Side-chain changes in an antibody against Arabidopsis MKP1

The target was the protein-tyrosine-phosphatase MKP1 from Arabidopsis thaliana, represented by this sequence: ECSKVADHIYVGGDAVAKDKSILKNNGITHILNCVGFICPEYFKSDFCYRSLWLQDSPSEDITSILYDVFDYFEDVREQSGRIFVHCCQGVSRSTSLVIAYLMWREGQSFDDAFQYVKSARGIADPNMGFACQLLQCQKRVHA

The starting binder was an antibody Fv with these variable domains: VH: EVQLVESGGGLVQPGRSLRLSCTASGFTFGDYAMDWVRQAPGKGLEWVAEIRSKGWKYATYYAESVKGRFTISRDDSKSIVYLQMNSLRTEDTALYYCTRERYFIIYFDYWGKGTTVTVSS VL: DIQMTQSPSSVSASVGDRVTITCRASQSIANYLNWYQQKPGKAPKLLIYAASSLQSGVPSRFSGSGSGTDFTLTISSLQPEDFASYFCQQGYFTPWTFGGGTKVEME

Structure prediction before any mutation:
């Protein structure tokens, strides 16, 4: 399932990532592949790809790349594109990045951003480590 | 003040090796991807290699013309990026620039002065 | 690989002239096109990134436009320090490739 979680941001799993029709029908122009060590860039000629190598593990550090991801989301928004952010199931890794972006861009608390994303994608469930990391960085991204 | 200082260039015969170094200062080195770009005498610019930051698992990429012969690496504790150049050919003759890359929106915002590599028999 | 074709290869111009340089990609690269200036004996310097975003410290007489395959660098009123070579570069996917360059020289 491909979920719209912000004006220009969509989230899903590998099943959507390999379905060109769904991506095109949602007007996707850019893809952020959170699991580049597992999922290939299925449609390089159709979409701009950037890949991350994130494990769905409480010990995986996501905070070191957040501002790079924010820059990418902002670049896509400024050129009126739409970005599809995916991992394997669209539950933890991809949703955590979007939650962080909403905290930064909209000034939302972790709880509010999480509930916003979860209302758009009911299976959103960042792992405990990602949740803790986002809570710990909340003051920094709001500054 | 961002500074990139290359060293290790020289005159070598074909088939030999050189190791280039680039010492970085004035920024948080570990947060950036670093690249080598070369320019043959009187010619344009050619990207050679990229190494991403620790957050990006130090992934490396190479131009096809150097793949298998050149190895890019970095030492974040010393703020140095390296280019090990093996099996050098005359067409590798160029001024080699160290550059800082902004990843995702790929552009090279700071460049060193370069170090010259001349490969001739 | 994405081929970047720059034109013209050289242009003769006078101070005050409007100079336009073009860059064409062999496939769509969205807005991932950057422009660099290189003066003789010096390293390249970033002017514009993401097709139209002006790098900090670059004079406003430089501007960039375009998206997809066709891009333009414009110098609205050429100054003496602008006689240099200019290169475009795509940041869409590896290998990162440059145009062949455009030399802007005094008429």
């Amino acid at each position: 399932e491909c979920s719209k979680v912000a004006d220009h941001i969509y989230v899903g799993g590998d099943a959507v990532a390999k379905d060109k029709s769904i991506l095109k029908n949602n007007g996707i122009t850019h893809i952020l592949n959170c699991v580049g060590f597992i999922c290939p860039e299925y449609f390089k000629s159709d979409f701009c790809y950037r890949s991350l190598w994130l494990q769905d593990s409480p010990s995986e550090d996501i905070t070191s790349i957040l501002y790079d991801v924010f820059d990418y989301f902002e670049d896509v928004r400024e050129q009126s594109g739409r970005i599809f952010v995916h991992c394997c199931q669209g539950v933890s890794r991809s949703t955590s990045l979007v939650i962080a972006y909403l905290m930064w861009r909209e000034g939302q608390s972790f709880d509010d951003a999480f509930q916003y994303v979860k209302s758009a994608r009911g299976i959103a469930d960042p792992n405990m480590g990602f949740a803790c990391q986002l809570l710990q960085c909340q003051k920094r991204v709001h500054a | 003040e961002v500074q990139l200082v290359e060293s290790g260039g020289g005159l070598v015969q074909p088939g030999r090796s050189l190791r280039l170094s680039c010492t970085a200062s004035g920024f948080t080195f570990g947060d950036y991807a670093m690249d080598w770009v070369r320019q043959a005498p009187g010619k344009g610019l050619e990207w050679v290699a990229e190494i991403r930051s620790k957050g990006w698992k130090y992934a490396t990429y190479y131009a096809e013309s150097v793949k298998g012969r050149f190895t890019i690496s970095r030492d974040d504790s010393k703020s140095i990026v390296y280019l090990q150049m093996n099996s050098l050919r005359t067409e590798d003759t160029a001024l080699y620039y160290c550059t800082r890359e902004r990843y995702f929106i790929i552009y090279f915002d700071y460049w060193g002065k370069g170090t010259t590599v001349t490969v001739s028999s | 690989d994405i081929q970047m074709t720059q034109s013209p290869s050289s242009v003769s111009a006078s101070v005050g002239d409007r100079v336009t340089i073009t860059c064409r990609a062999s496939q769509s690269i969205a807005n991932y096109l950057n422009w660099y200036q290189q003066k003789p004996g010096k390293a390249p310097k970033l002017l514009i990134y993401a097709a139209s975003s002006l790098q900090s410290g670059v004079p406003s007489r430089f501007s960039g436009s375009g998206s997809g395959t066709d891009f333009t660098l414009t110098i609205s009123s050429l100054q003496p320090e602008d006689f240099a070579s200019y290169f475009c570069q795509q940041g869409y996917f590896t290998p990162w490739t440059f145009g062949g360059g455009t030399k802007v020289e005094m008429e």

The site on MKP1 centred on a strand running from Cys48 to Leu52, with a loop carrying Lys44 and Phe47 at one end and Trp53 at the other. Nearby lay His30, Leu32 and a helical surface presenting Ile65, Asp68, Tyr72, Asp75 and Gln79. Below, antibody residues are marked heavy-chain or light-chain, and all others belong to the target. Numbering is sequential along each chain, without an antibody scheme. All structures and outcomes here were computed rather than measured.

The first variant, light-chain Phe93Asn, was far more likely to bind than the start, by the model. The starting antibody could not be placed reliably on MKP1, whereas the new asparagine in CDR-L3 hydrogen-bonded to the backbone of Lys44, Phe47 and Tyr49. An amide can both donate and accept such bonds, which probably helped anchor the loop. This became the best design so far.

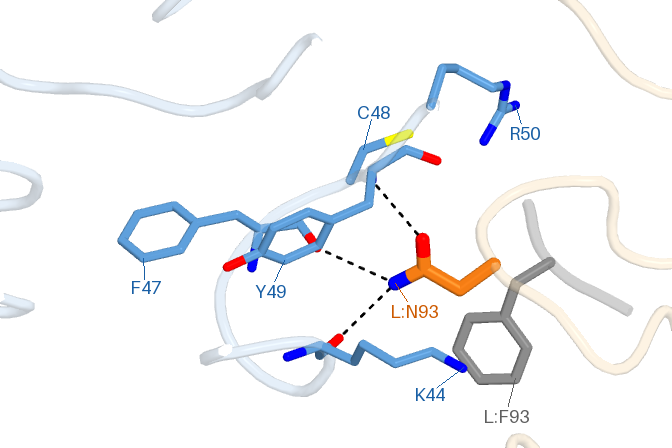
Light-chain Phe93Asn, with the old side chain in gray, the new one in orange, and target residues including Lys44, Phe47 and Tyr49 in blue. These views use one predicted model apiece and draw its polar contacts as dashes; the text counts only contacts that most of the models share.

Heavy-chain Ile105Phe, in CDR-H3, was predicted to be strongly deleterious. The isoleucine had only grazed Asp75, and with phenylalanine the model no longer settled on a binding arrangement. A bulky, wholly nonpolar ring may fit poorly beside that carboxylate, though there were no contacts to confirm this. Isoleucine stayed.

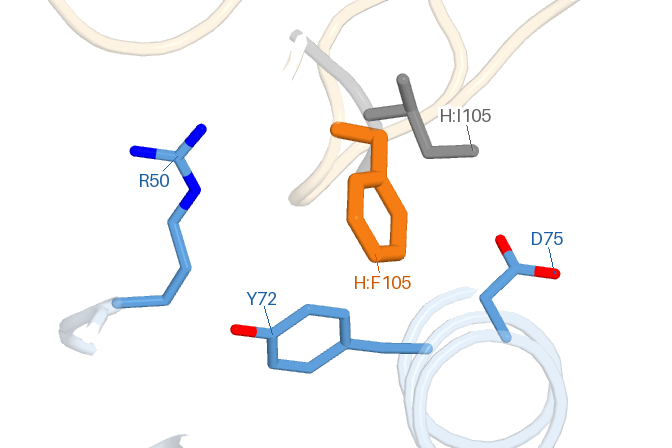
Heavy-chain Ile105Phe with target residues Arg50, Tyr72 and Asp75.

With heavy-chain Gly55Leu and light-chain Ala30Lys together, the modelled interaction got much weaker. Both original residues had made only faint contact. The lysine added little, while the leucine settled against Ile65, and neighbouring heavy-chain Trp56 lost its hold on Ile65 and Asp68. That suggests crowding in CDR-H2, although the changes were not tested separately. Both were dropped.

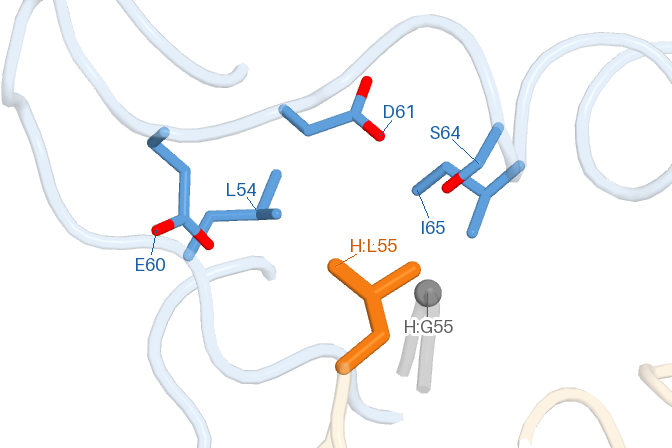
Heavy-chain Gly55Leu with target residues including Ser64 and Ile65.

Pairing light-chain Ala30Gln with light-chain Asn93Tyr was predicted to be deleterious. The glutamine gained hydrogen bonds to His30 and the Thr29 backbone, but the tyrosine merely brushed Lys44, giving up the asparagine's backbone bonds. The loss plausibly outweighed the gain, and neither change was kept.

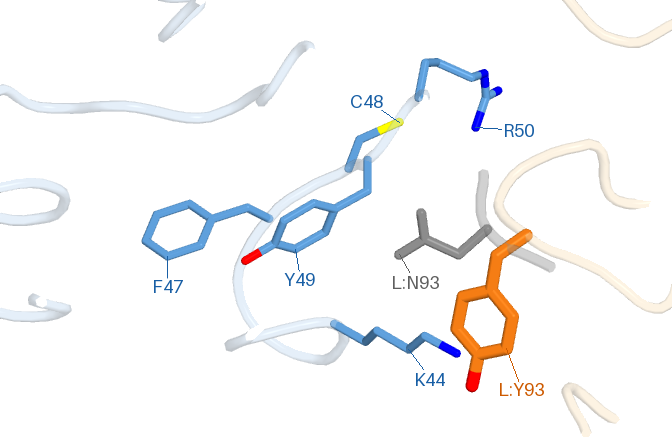
Light-chain Asn93Tyr with target residues Lys44 and Phe47 through Arg50.

Heavy-chain Lys57His plus light-chain Ala30Arg strengthened the modelled interaction. In CDR-H2, histidine traded the lysine's salt bridge with Glu60 for a hydrogen bond, stayed against Trp53 and also bonded to its backbone. In CDR-L1, arginine reached much farther than alanine, lying along Thr29 and His30 and hydrogen-bonding to Gln79. Either change could have been responsible, and both entered the best design so far.

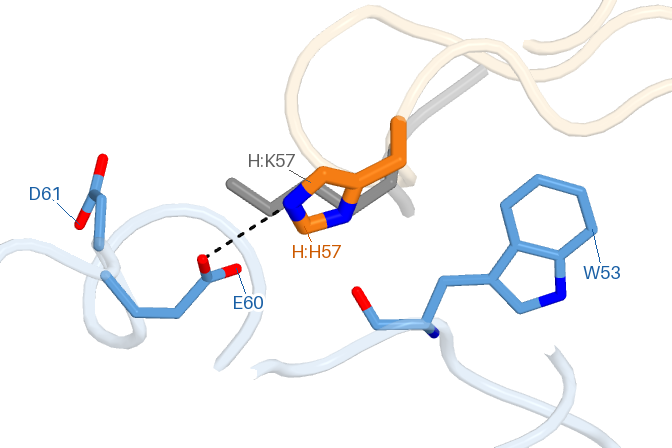
Heavy-chain Lys57His with target residues Trp53, Glu60 and Asp61.

The prediction for heavy-chain Ile105His was neutral. Histidine rested on Asp75, as isoleucine did, and added a hydrogen bond to it, while heavy-chain Trp56 lost contact with Ile65. A new hydrogen bond may only repay the cost of taking polar groups out of water. The change was not adopted.

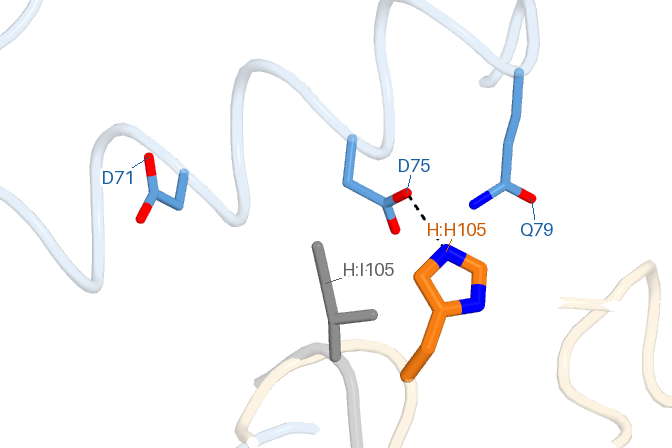
Heavy-chain Ile105His with target residues Asp71, Asp75 and Gln79.

Heavy-chain Trp56Tyr was predicted to be beneficial. Tyrosine preserved the packing against Leu52, Ile65 and Asp68 and added a hydrogen bond to Asp68. A ring tipped with a hydroxyl seems well matched to this partly greasy, partly acidic patch. CDR-H3 also gained contacts, including a salt bridge from heavy-chain Arg102 to Asp68 and a bond from heavy-chain Tyr103 to the Ser51 backbone. The tyrosine was carried forward.

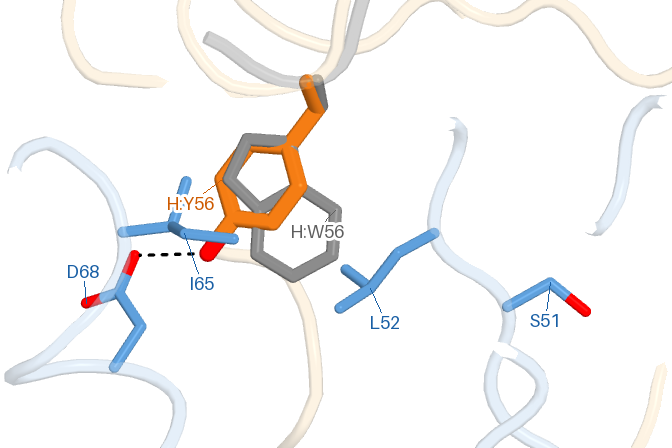
Heavy-chain Trp56Tyr with target residues Ser51, Leu52, Ile65 and Asp68.

A variant combining light-chain Ala50Arg and light-chain Asn93Tyr was less likely to bind, by the model. Where alanine had made no lasting contact, arginine formed salt bridges from CDR-L2 to Asp75 and Glu78. The tyrosine, however, lacked the asparagine's backbone bonds, and nearby light-chain contacts with Lys44, Ser45 and Phe47 went too. The added charge pairs apparently could not compensate, and the variant was set aside.

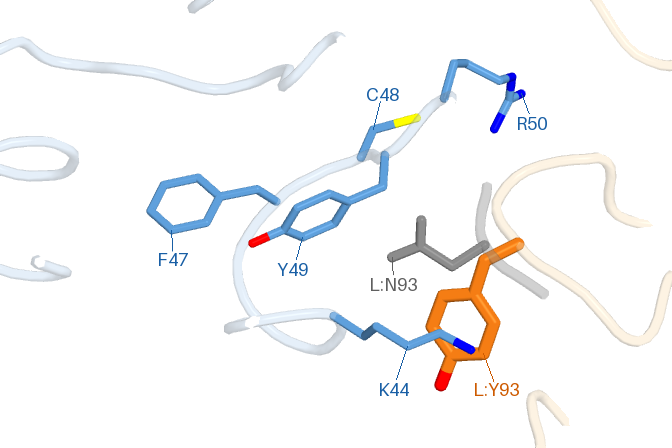
Light-chain Asn93Tyr with target residues including Lys44, Phe47 and Tyr49.

Heavy-chain Phe104Asn and heavy-chain Ile105Arg together left the modelled interaction about as strong as before. The phenylalanine had nestled among Leu32, Arg50, Leu52, Asp68, Val69 and Tyr72. Asparagine surrendered most of that packing but bonded to Asp71, while arginine went beyond isoleucine's simple contact to form salt bridges with Asp71 and Asp75. Polar gains may have balanced hydrophobic losses. The best design so far stayed as it was.

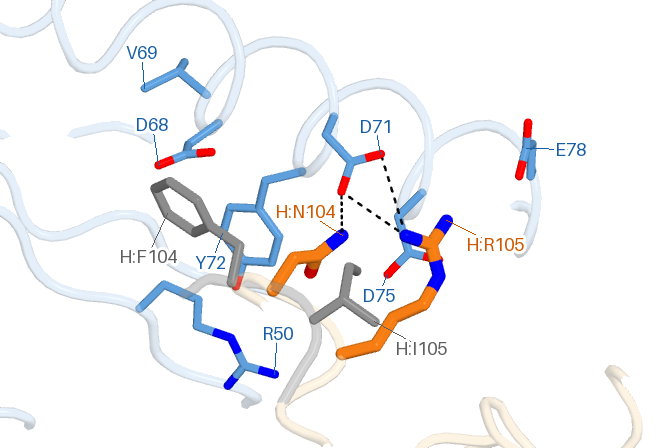
Heavy-chain Phe104Asn and Ile105Arg with target residues including Arg50, Asp71, Tyr72 and Asp75.

Light-chain Ala50Met was predicted to be neutral. Neither side chain kept up any contact with MKP1, and the loss of a hydrogen bond between light-chain Tyr32 and Asp75 had little apparent cost. Extra length alone seemed to offer nothing, and methionine was not retained.

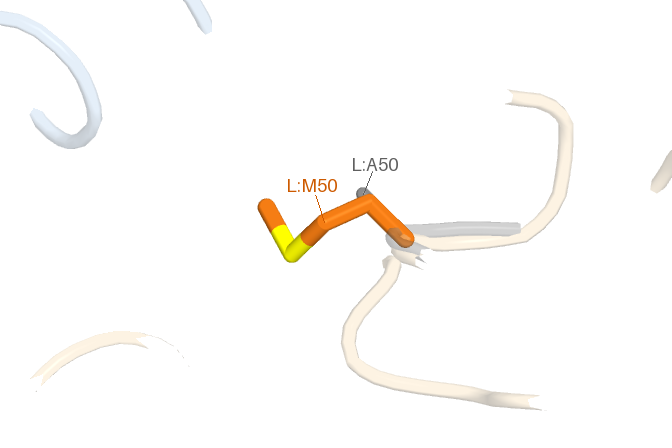
Light-chain Ala50Met, with no target residue near enough to be drawn.

The modelled interaction got slightly stronger with heavy-chain Gly55Ala and light-chain Ala50Lys. The new heavy-chain alanine, like glycine, only skimmed Ser64 and Ile65. The lysine gave a previously idle position a salt bridge to Asp75. That charge pairing is the more visible explanation, though it was not tested alone. Both changes joined the best design so far.

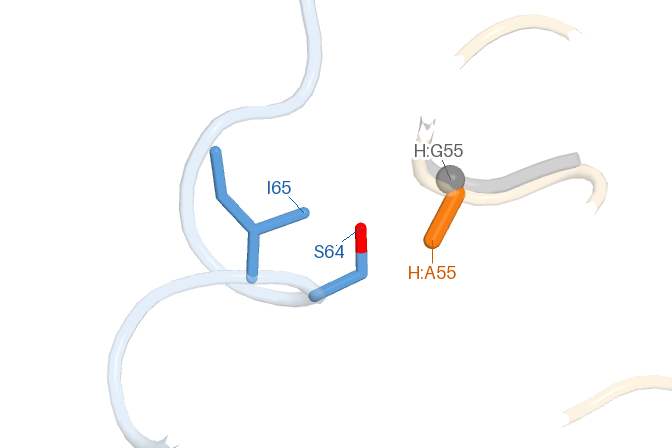
Heavy-chain Gly55Ala with target residues Ser64 and Ile65.

Light-chain Asn93Glu made binding less likely, by the model. Glutamate leaned on Lys44 but lost the backbone bonds to Lys44, Phe47 and Tyr49, and neighbouring light-chain contacts loosened. It is longer than asparagine and cannot donate hydrogen bonds to backbone carbonyls, which probably explains the result. Asparagine remained.

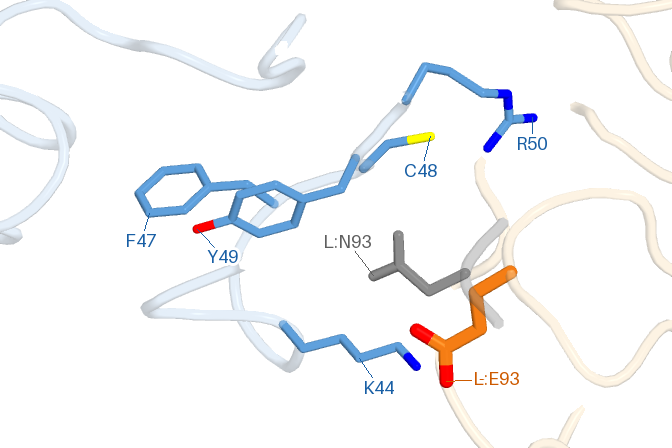
Light-chain Asn93Glu with target residues Lys44 and Phe47 through Arg50.

Heavy-chain Tyr56Met together with light-chain Tyr92Ile weakened the modelled interaction. Methionine still touched Leu52 and Ile65 but let go of Asp68. Isoleucine kept the main-chain bond to Arg50 but lost the packing on Phe47 and the hydrogen bond to the Cys48 backbone. Each did only part of a tyrosine's job, so either could have been costly. Both tyrosines stayed.

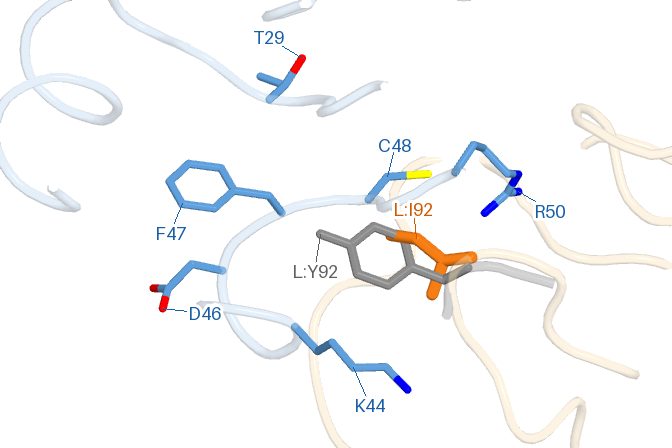
Light-chain Tyr92Ile with target residues including Phe47, Cys48 and Arg50.

For light-chain Tyr32Gln, the predicted effect was neutral. Tyrosine had hydrogen-bonded to His30, Asp75 and Gln79 and packed against His30 and Cys48, whereas glutamine hardly reached the target. The heavy chain picked up some packing on Glu60 and Arg50, but the contacts do not clearly explain why the loss was tolerated. The change was left out.

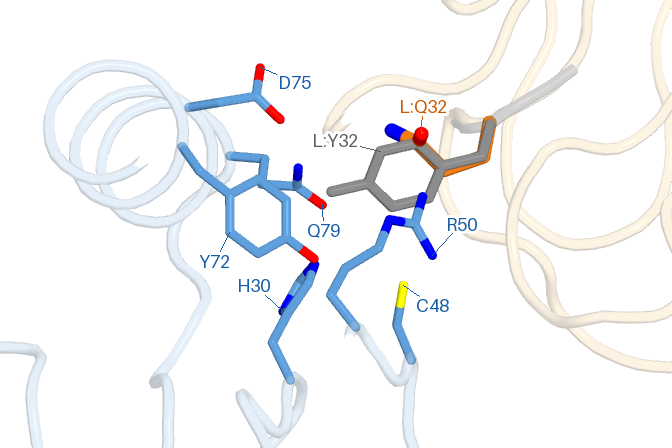
Light-chain Tyr32Gln with target residues including His30, Asp75 and Gln79.

The best design overall carried heavy-chain Gly55Ala, Trp56Tyr and Lys57His with light-chain Ala30Arg, Ala50Lys and Phe93Asn. By the model, it was far more likely to bind than the start, and its interface was confidently predicted.

Its sequence was: VH: EVQLVESGGGLVQPGRSLRLSCTASGFTFGDYAMDWVRQAPGKGLEWVAEIRSKAYHYATYYAESVKGRFTISRDDSKSIVYLQMNSLRTEDTALYYCTRERYFIIYFDYWGKGTTVTVSS VL: DIQMTQSPSSVSASVGDRVTITCRASQSIRNYLNWYQQKPGKAPKLLIYKASSLQSGVPSRFSGSGSGTDFTLTISSLQPEDFASYFCQQGYNTPWTFGGGTKVEME

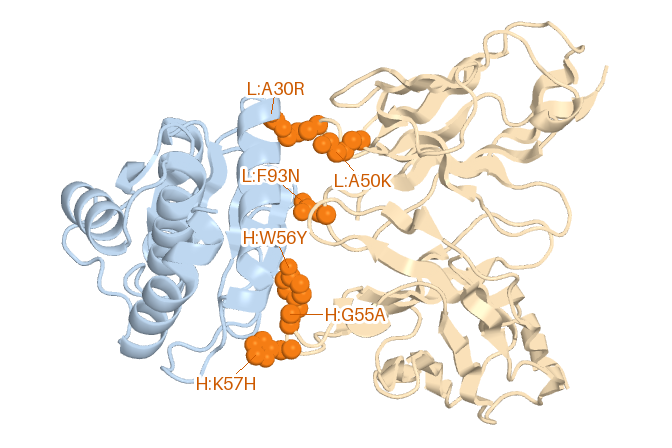
The final complex, with MKP1 in pale blue, the antibody in pale orange and side chains that differ from the start as orange spheres.

Against this site, the predictions most clearly favored a short amide at light-chain 93, where asparagine could bond to the target backbone from Lys44 to Tyr49. They also favored a ring that both packs and hydrogen-bonds, with tyrosine at heavy-chain 56 and, less certainly, light-chain 92. Heavy-chain Phe104 supplied broad hydrophobic contact, although a polar pair at heavy-chain 104 and 105 did about as well. Paired changes supported arginine at light-chain 30 near Gln79, histidine at heavy-chain 57 near Trp53 and Glu60, and, slightly, lysine at light-chain 50 facing Asp75.

The predictions argued against aromatic or acidic residues at light-chain 93, phenylalanine at heavy-chain 105 and probably bulk at heavy-chain 55. In these variants, new hydrogen bonds and salt bridges elsewhere never made up for losing the light-chain asparagine's hold on the target backbone.